# A minibinder against a helix and strand of DecR

A tyrosine on a helix of DecR, a DNA-binding transcriptional activator from Pseudomonadota, marks the site studied here, beside a strand whose backbone is available for pairing. All structures and binding effects below were computed, and are best read as plausible estimates rather than measurements.

Target sequence: MLDKIDRKLLALLQSDCTRSLQALADAVNLTTTPCWKRLRRLEEEGYVTGKVALLDPEKLGLGLTAFMLIKTQHHNREWYSHFVSVVSGMPEVLGFWRMAGEYDYLMQVQVADMKRYDEFYKRLVNQVPGFSEVTSSFAMEQIKYTTALPVEA

Starting binder, 89 residues: SDDDEDDEIAEENVEEFAEKVEEELKELKKEGKTSFTIKPDNTIPQNFAGLAMMKAFDLAKKYFPNAKIFTFRTKFVEGNIESVEIIIQ

Modelled complex:
């Protein structure tokens, strides 16, 4: 089970995974050996799934965020497997969820502008038939976005 | 070819649709309303829905430059646009 020290270490890793062992140990009032043992255990047990750089989409010219809600006419395994396969190959799609309720799927899409969105949209609908409704919402302001899970809450 | 001619017709129908959208946006702004639903007068195939959305987005941003969200709810029947609900927040 995770204790308060484990949760603090996970929180520190989520904000900056480049901190030294000494810096992490100091932050949780441990020496380096017990801190290292905790970090190793957290990684071995799968609480930490990866370490990646976070990039600035505006500086990279990828400033358009779209959220797509999709209703489909097809609810069979073959159509589903094809749809998942197509979307999984699209680097513009940052998130893809099967939904409960009125819509069947949600996608989060990141592109440069509406021209790139149209190009993406064409590739999607040319490869995946049978959408009965597509709702595209374009966020003009990102108020908050974080990958950090609330592990200390 | 026939495919090129079909694309040109679809593009013309998108331009006609965009003109209709602009008129609705002008009325939306005057009335202080936040949404409207519009149907194309002529057929727009599903693979041209992105182009239609792009033109509608550019117009919506022109008339509502401070909006925080633009939403386009597009319904399709038999592979063609049935209607688009445009919501500006």
């Amino acid at each position: 089970m995770l204790d308060k020290i484990d949760r603090k270490l996970l929180a520190l890793l989520q904000s900056d995974c480049t901190r030294s062992l000494q810096a992490l140990a100091d932050a949780v009032n441990l020496t380096t050996t017990p801190c290292w043992k905790r970090l190793r255990r957290l990684e071995e047990e799968g609480y930490v799934t990866g370490k990646v750089a976070l990039l600035d989409p505006e500086k990279l010219g990828l400033g358009l965020t779209a959220f797509m809600l999709i209703k489909t006419q097809h609810h069979n395994r073959e159509w589903y497997s094809h749809f998942v396969s197509v979307v999984s190959g699209m680097p513009e799609v940052l998130g893809f969820w099967r939904m409960a309720g009125e819509y069947d799927y949600l996608m989060q899409v990141q592109v440069a502008d509406m021209k790139r969105y149209d190009e993406f949209y064409k590739r999607l609908v040319n490869q995946v038939p049978g959408f009965s409704e597509v709702t595209s919402s374009f966020a003009m302001e990102q108020i908050k976005y974080t990958t950090a899970l609330p592990v200390e809450a | 070819s026939d495919d090129d001619e079909d694309d040109e017709i679809a593009e013309e129908n998108v331009e006609e649709f965009a003109e209709k959208v602009e008129e609705e946006l002008k009325e939306l702004k005057k009335e202080g309303k936040t949404s409207f639903t519009i149907k194309p007068d002529n057929t727009i195939p599903q693979n041209f829905a992105g182009l239609a959305m792009m033109k509608a987005f550019d117009l919506a941003k022109k008339y509502f430059p401070n909006a925080k969200i633009f939403t386009f709810r597009t319904k399709f029947v038999e592979g063609n646009i049935e209607s688009v609900e445009i919501i500006i927040q």

The binder's second helix lay against that tyrosine, Tyr121, and nearby target residues including Met114, Tyr117 and Asp118. Its second strand paired with the target strand from Ser132 to Met140. Every mutation was made in the binder, and each design was compared with its parent, the best design up to that point.

## 1. Phe70 to His and Lys75 to His

Phe70 made a backbone hydrogen bond with target Phe138 and packed on Met140, while Lys75 rested against target Glu133. Changing both to histidine was predicted to reduce affinity, and the parent was kept. The backbone bond and Glu133 contact survived, but neither His70 nor the binder's Phe57 packed on Met140. Poorer cover of that methionine may have mattered, although the two mutations could not be separated.

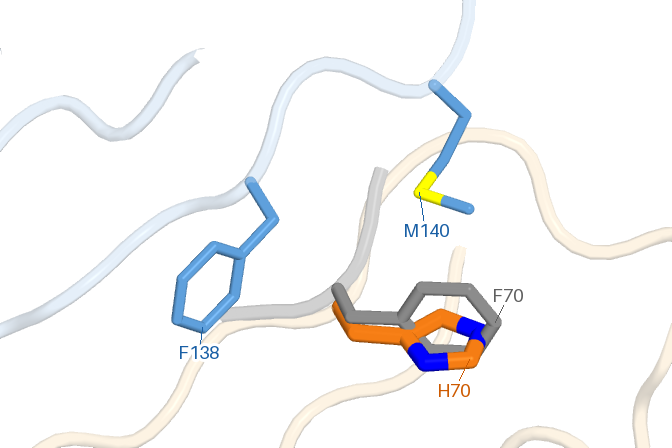
Phe70 to His beside target Phe138 and Met140, with the old side chain in gray, the new one in orange and target residues in blue. Each close-up shows one of several predicted models, with close polar atoms joined by dashes; a bond that most other predictions lack is treated as absent in the text.

## 2. Leu51 to Asn

Leu51 hydrogen-bonded through its backbone to target Asp118. With asparagine there, predicted binding was essentially unchanged, and the parent stood. Asn51 made the same bond, suggesting that this position contributed mainly through its main chain.

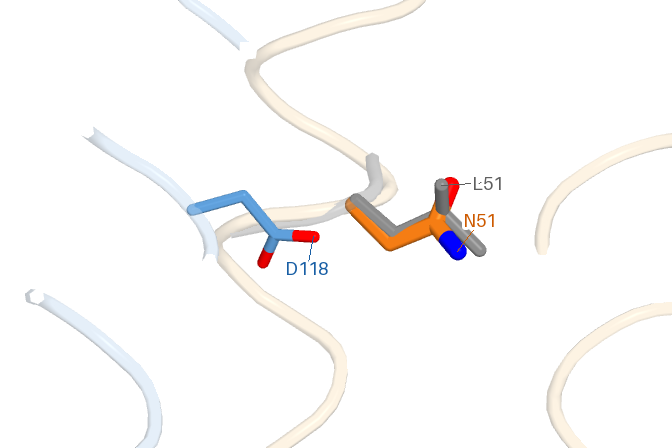
Leu51 to Asn beside target Asp118.

## 3. Thr74 to Ile

Thr74 paired with the backbone of target Val134. Isoleucine was predicted to make the binder more potent, and this design became the parent. The pairing persisted, while the binder's Met53 lost contact with target Ser136, so the contacts did not explain the gain. Isoleucine retains threonine's strand-favoring branched shape and is more hydrophobic, which may have suited this position.

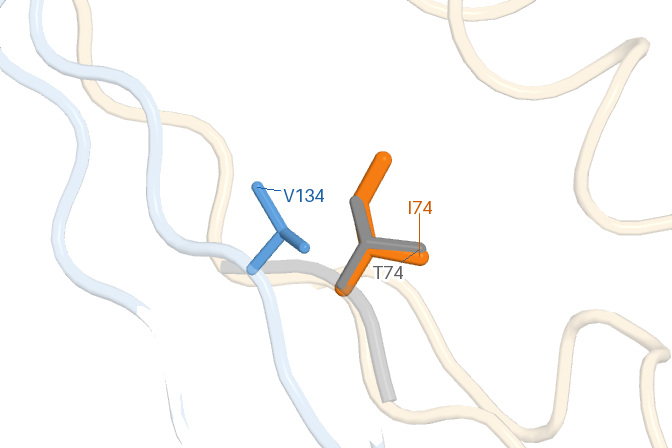
Thr74 to Ile beside target Val134.

## 4. Gly50 to Ala and Met53 to Leu

Gly50 only grazed target Asp118 and Tyr121, whereas Met53 packed on Tyr117 and Tyr121. Introduced together, alanine and leucine greatly loosened modelled binding and were discarded. Ala50 pressed on target Asp118, Tyr121 and Lys122, and Leu53 left Tyr121 to lie against Met114, Tyr117 and Phe138. The binder's Met54 and Lys61 also lost their packing on target Lys115 and Met140, respectively. Either the added methyl group or the branched leucine could have unseated the helix.

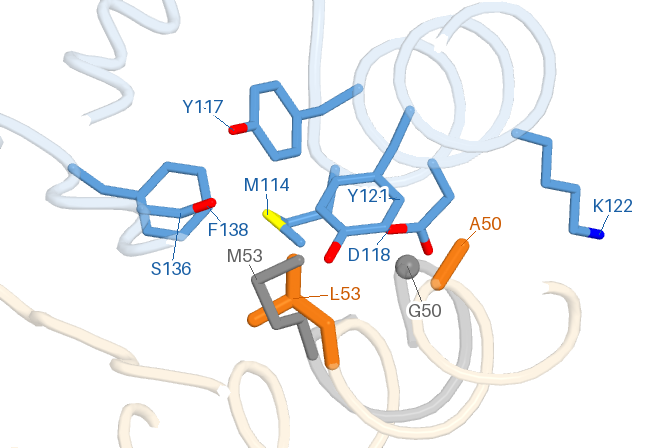
Gly50 to Ala and Met53 to Leu among target Met114, Tyr117, Asp118, Tyr121, Lys122 and Phe138.

## 5. Asn47 to Asp and Ala67 to Leu

Asn47 lay at the fringe of target Lys122, Val125 and Asn126, and Ala67, in a loop, brushed target Met140. The design with aspartate and leucine was predicted to bind much more loosely than the parent and was dropped. Both new residues remained peripheral, but contacts shifted elsewhere. The binder's Met53 and Phe70 gained packing, while its Phe57 lost target Phe138, its Lys61 lost Met140, and its Lys68 lost a salt bridge to Glu141. The cost may have been indirect and could not be assigned to either mutation.

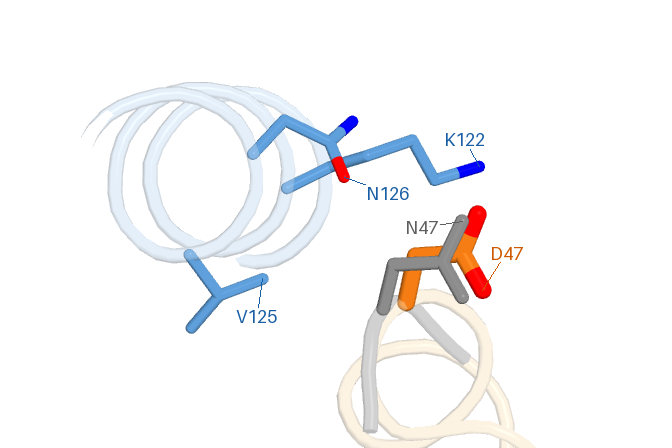
Asn47 to Asp near target Lys122, Val125 and Asn126.

## 6. Gly50 to Tyr

Gly50, lacking a side chain, made only glancing contact with target Asp118 and Tyr121. Tyrosine left the binder's computed hold far weaker, so glycine stayed. Tyr50 packed on both residues and on Lys122, and the binder's Arg73 gained a hydrogen bond to target Tyr103. However, Leu51 lost its bond to target Asp118, Met53 lost Tyr121, and Met54 lost Lys115. The ring probably wedged the two helices apart.

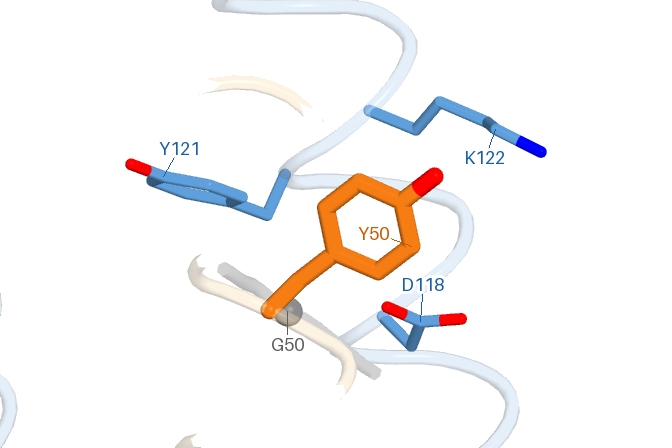
Gly50 to Tyr beside target Asp118, Tyr121 and Lys122.

## 7. Met54 to Arg

Met54 packed on target Met114 and Lys115. Arginine proved an affinity-neutral change in the prediction and was not carried forward. Arg54 kept both contacts, presumably because the hydrocarbon stem of its side chain could stand in for methionine.

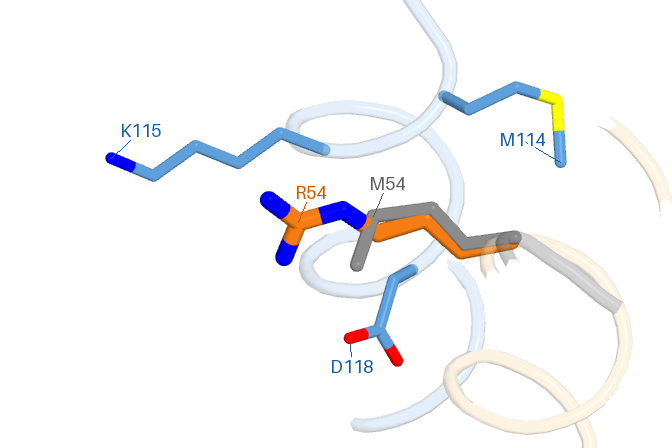
Met54 to Arg near target Met114, Lys115 and Asp118.

## 8. Phe76 to Arg

Phe76 paired with the backbone of target Ser132 and packed along Ser132, Glu133 and Val134. With arginine, predicted binding fell sharply, and the parent was retained. Arg76 kept the pairing and the Val134 contact, and both packed on and hydrogen-bonded to target Tyr121, but no longer packed on Ser132 or Glu133. A flexible, charged side chain was apparently a poor substitute for a flat nonpolar ring.

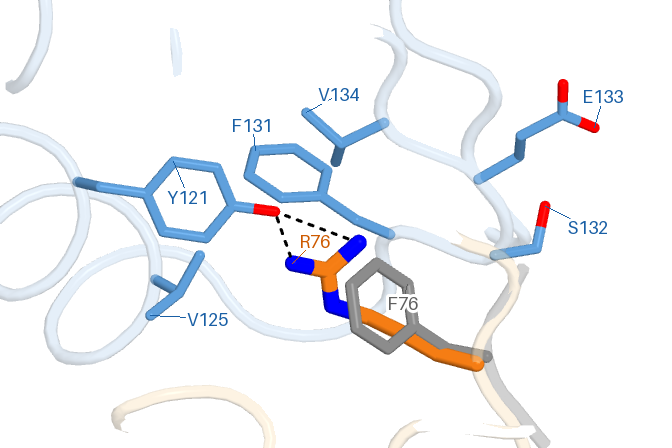
Phe76 to Arg among target Tyr121, Ser132, Glu133 and Val134.

## 9. Met53 to Ala and Phe76 to Gln

Met53 lay against target Tyr117 and Tyr121, and Phe76 covered the target strand from Ser132 to Val134. Alanine and glutamine together were expected to make the binder far less potent, and neither was adopted. Ala53 merely grazed target Met114. Gln76 kept the backbone pairing and hydrogen-bonded to target Tyr121, but lost the ring's packing. Reduced nonpolar contact was the likely cause, though the share of each mutation was unknown.

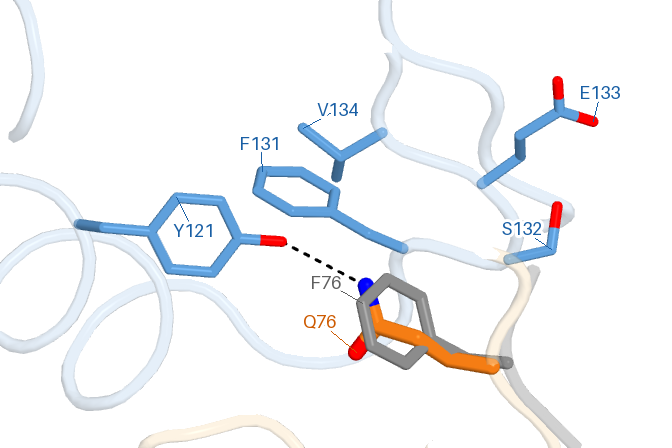
Phe76 to Gln near target Tyr121, Ser132, Glu133 and Val134.

## 10. Gly50 to Leu

In the parent, Gly50 still sat just within reach of target Asp118 and Tyr121. Placing leucine there severely loosened predicted binding, and the mutation was set aside. The complex could not be modelled with confidence, so no new contacts could be described. Together with the tyrosine design, this suggested that there was little room for a side chain.

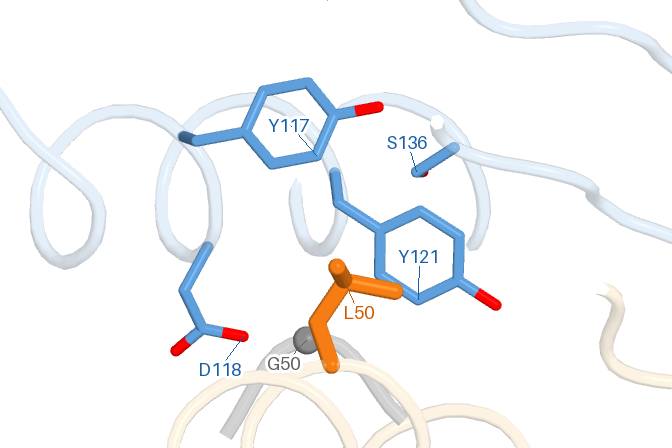
Gly50 to Leu near target Tyr117, Asp118, Tyr121 and Ser136.

## 11. Ile69 to Leu

Ile69 had only marginal contact with target Ser137, Phe138 and Met140. The leucine design was predicted to bind on a par with the parent, which remained in place. Leu69 packed on Ser137, but a nonpolar contact with a small polar residue probably offered little.

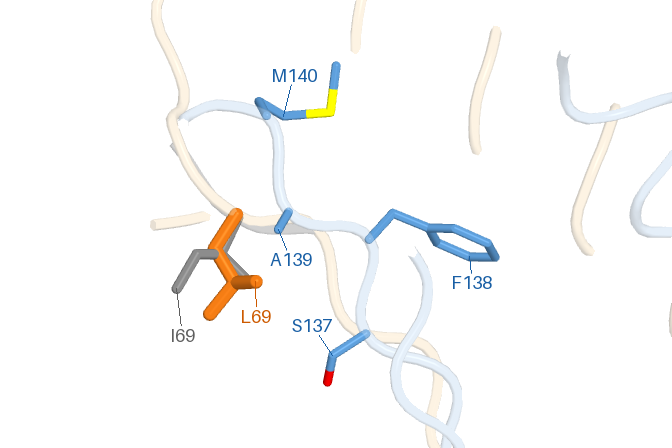
Ile69 to Leu beside target Ser137, Phe138 and Met140.

## 12. Lys75 to Arg

Lys75 rested against target Glu133. Arginine left the modelled hold neither appreciably tighter nor looser, and lysine was kept. Arg75 preserved the contact and added a salt bridge to Glu133. That glutamate already paired with the binder's Arg73 in the starting design, and competition from water may also have limited the value of another ion pair.

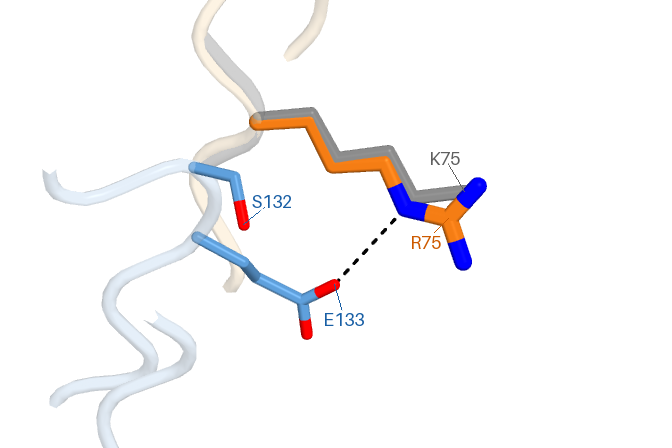
Lys75 to Arg beside target Ser132 and Glu133.

## 13. Lys20 to Asp and Phe70 to Leu

Lys20, in the binder's first helix, had no consistent target contact, while Phe70 paired with target Phe138 and packed on Met140. Aspartate and leucine together enhanced predicted affinity, and both passed into the new parent. Asp20 likewise made no consistent contact, and Leu70 kept the backbone bond but lost the Met140 packing. The contacts did not account for the gain, and neither mutation was tested alone. Since His70 had lost the same packing, that loss was unlikely to be the whole explanation for the first design.

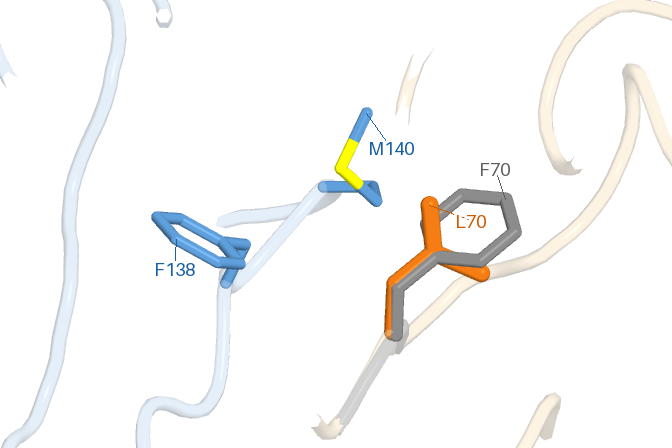
Phe70 to Leu beside target Phe138 and Met140.

## 14. Gln46 to Asn

Gln46 had packed on target Val125 at the start, but in the current parent only skimmed Tyr121, Val125 and Phe131. With asparagine, predicted binding increased, and this design became the parent. Asn46 packed on Val125, suggesting that the shorter amide fitted more snugly against the target helix.

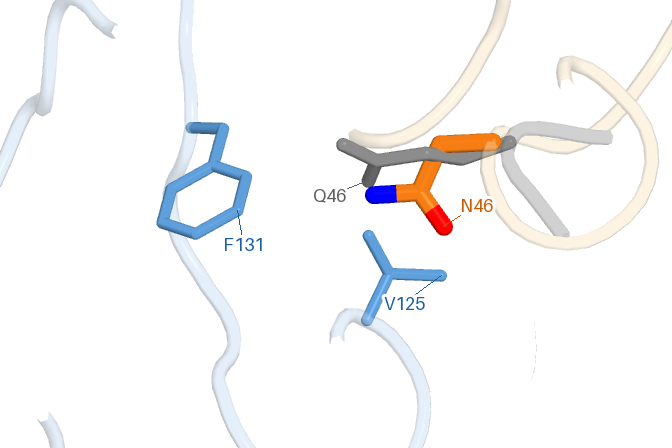
Gln46 to Asn near target Val125 and Phe131.

## 15. Met53 to Trp

Met53 continued to pack on target Tyr117 and Tyr121. Tryptophan was predicted to make the binder much less potent and was not kept. Trp53 touched both tyrosines and also reached target Val134 and Ser136, while the binder's Arg73 came close to the like-charged target Lys71. Despite its wider contact, the rigid indole probably fitted less well than a slender, flexible methionine.

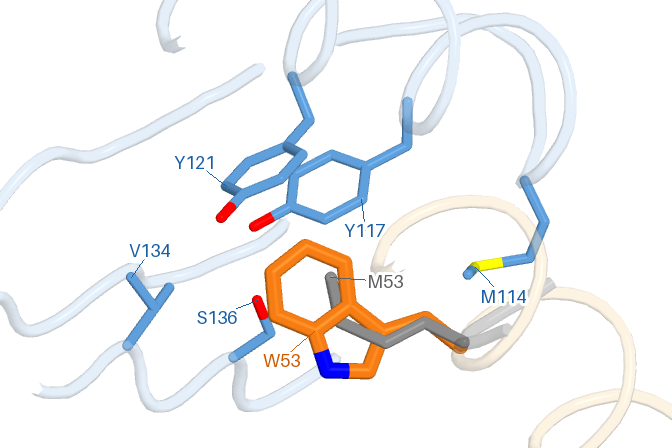
Met53 to Trp among target Met114, Tyr117, Tyr121, Val134 and Ser136.

## The resulting design

The best design was the fourteenth, carrying Lys20 to Asp, Gln46 to Asn, Phe70 to Leu and Thr74 to Ile. It was predicted to bind far better than the starting binder, and its interface was modelled with confidence.

Final binder: SDDDEDDEIAEENVEEFAEDVEEELKELKKEGKTSFTIKPDNTIPNNFAGLAMMKAFDLAKKYFPNAKILTFRIKFVEGNIESVEIIIQ

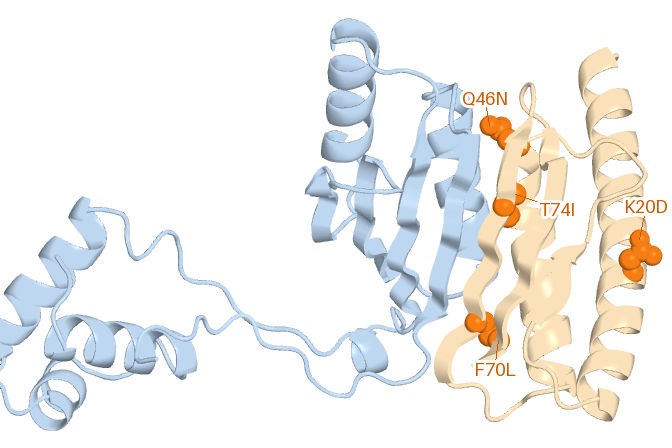
The whole final complex, with the target in pale blue, the binder in pale orange and the side chains that differ from the start as orange spheres.

## What the predictions favor

The predictions favored a binder strand whose backbone, at positions 68, 70, 72, 74 and 76, paired with target Met140, Phe138, Ser136, Val134 and Ser132. Along it, they preferred isoleucine to threonine at 74 and the nonpolar ring of Phe76 to polar replacements, and they accommodated leucine at 70. The binder's Phe57 and Phe72 covered target Phe138, while Lys68 formed a salt bridge with target Glu141, and Arg73 with Glu102 and Glu133.

On the binder helix, they favored asparagine at 46 against target Val125, glycine at 50 for close approach, and a flexible methionine at 53 against target Tyr117 and Tyr121. Positions 51, 54, 69 and 75 each tolerated the single substitution tried alone there. The changes to avoid were bulk at 50, an oversized ring at 53 and a charged side chain at 76, since new contacts did not make up for the predicted loss of fit.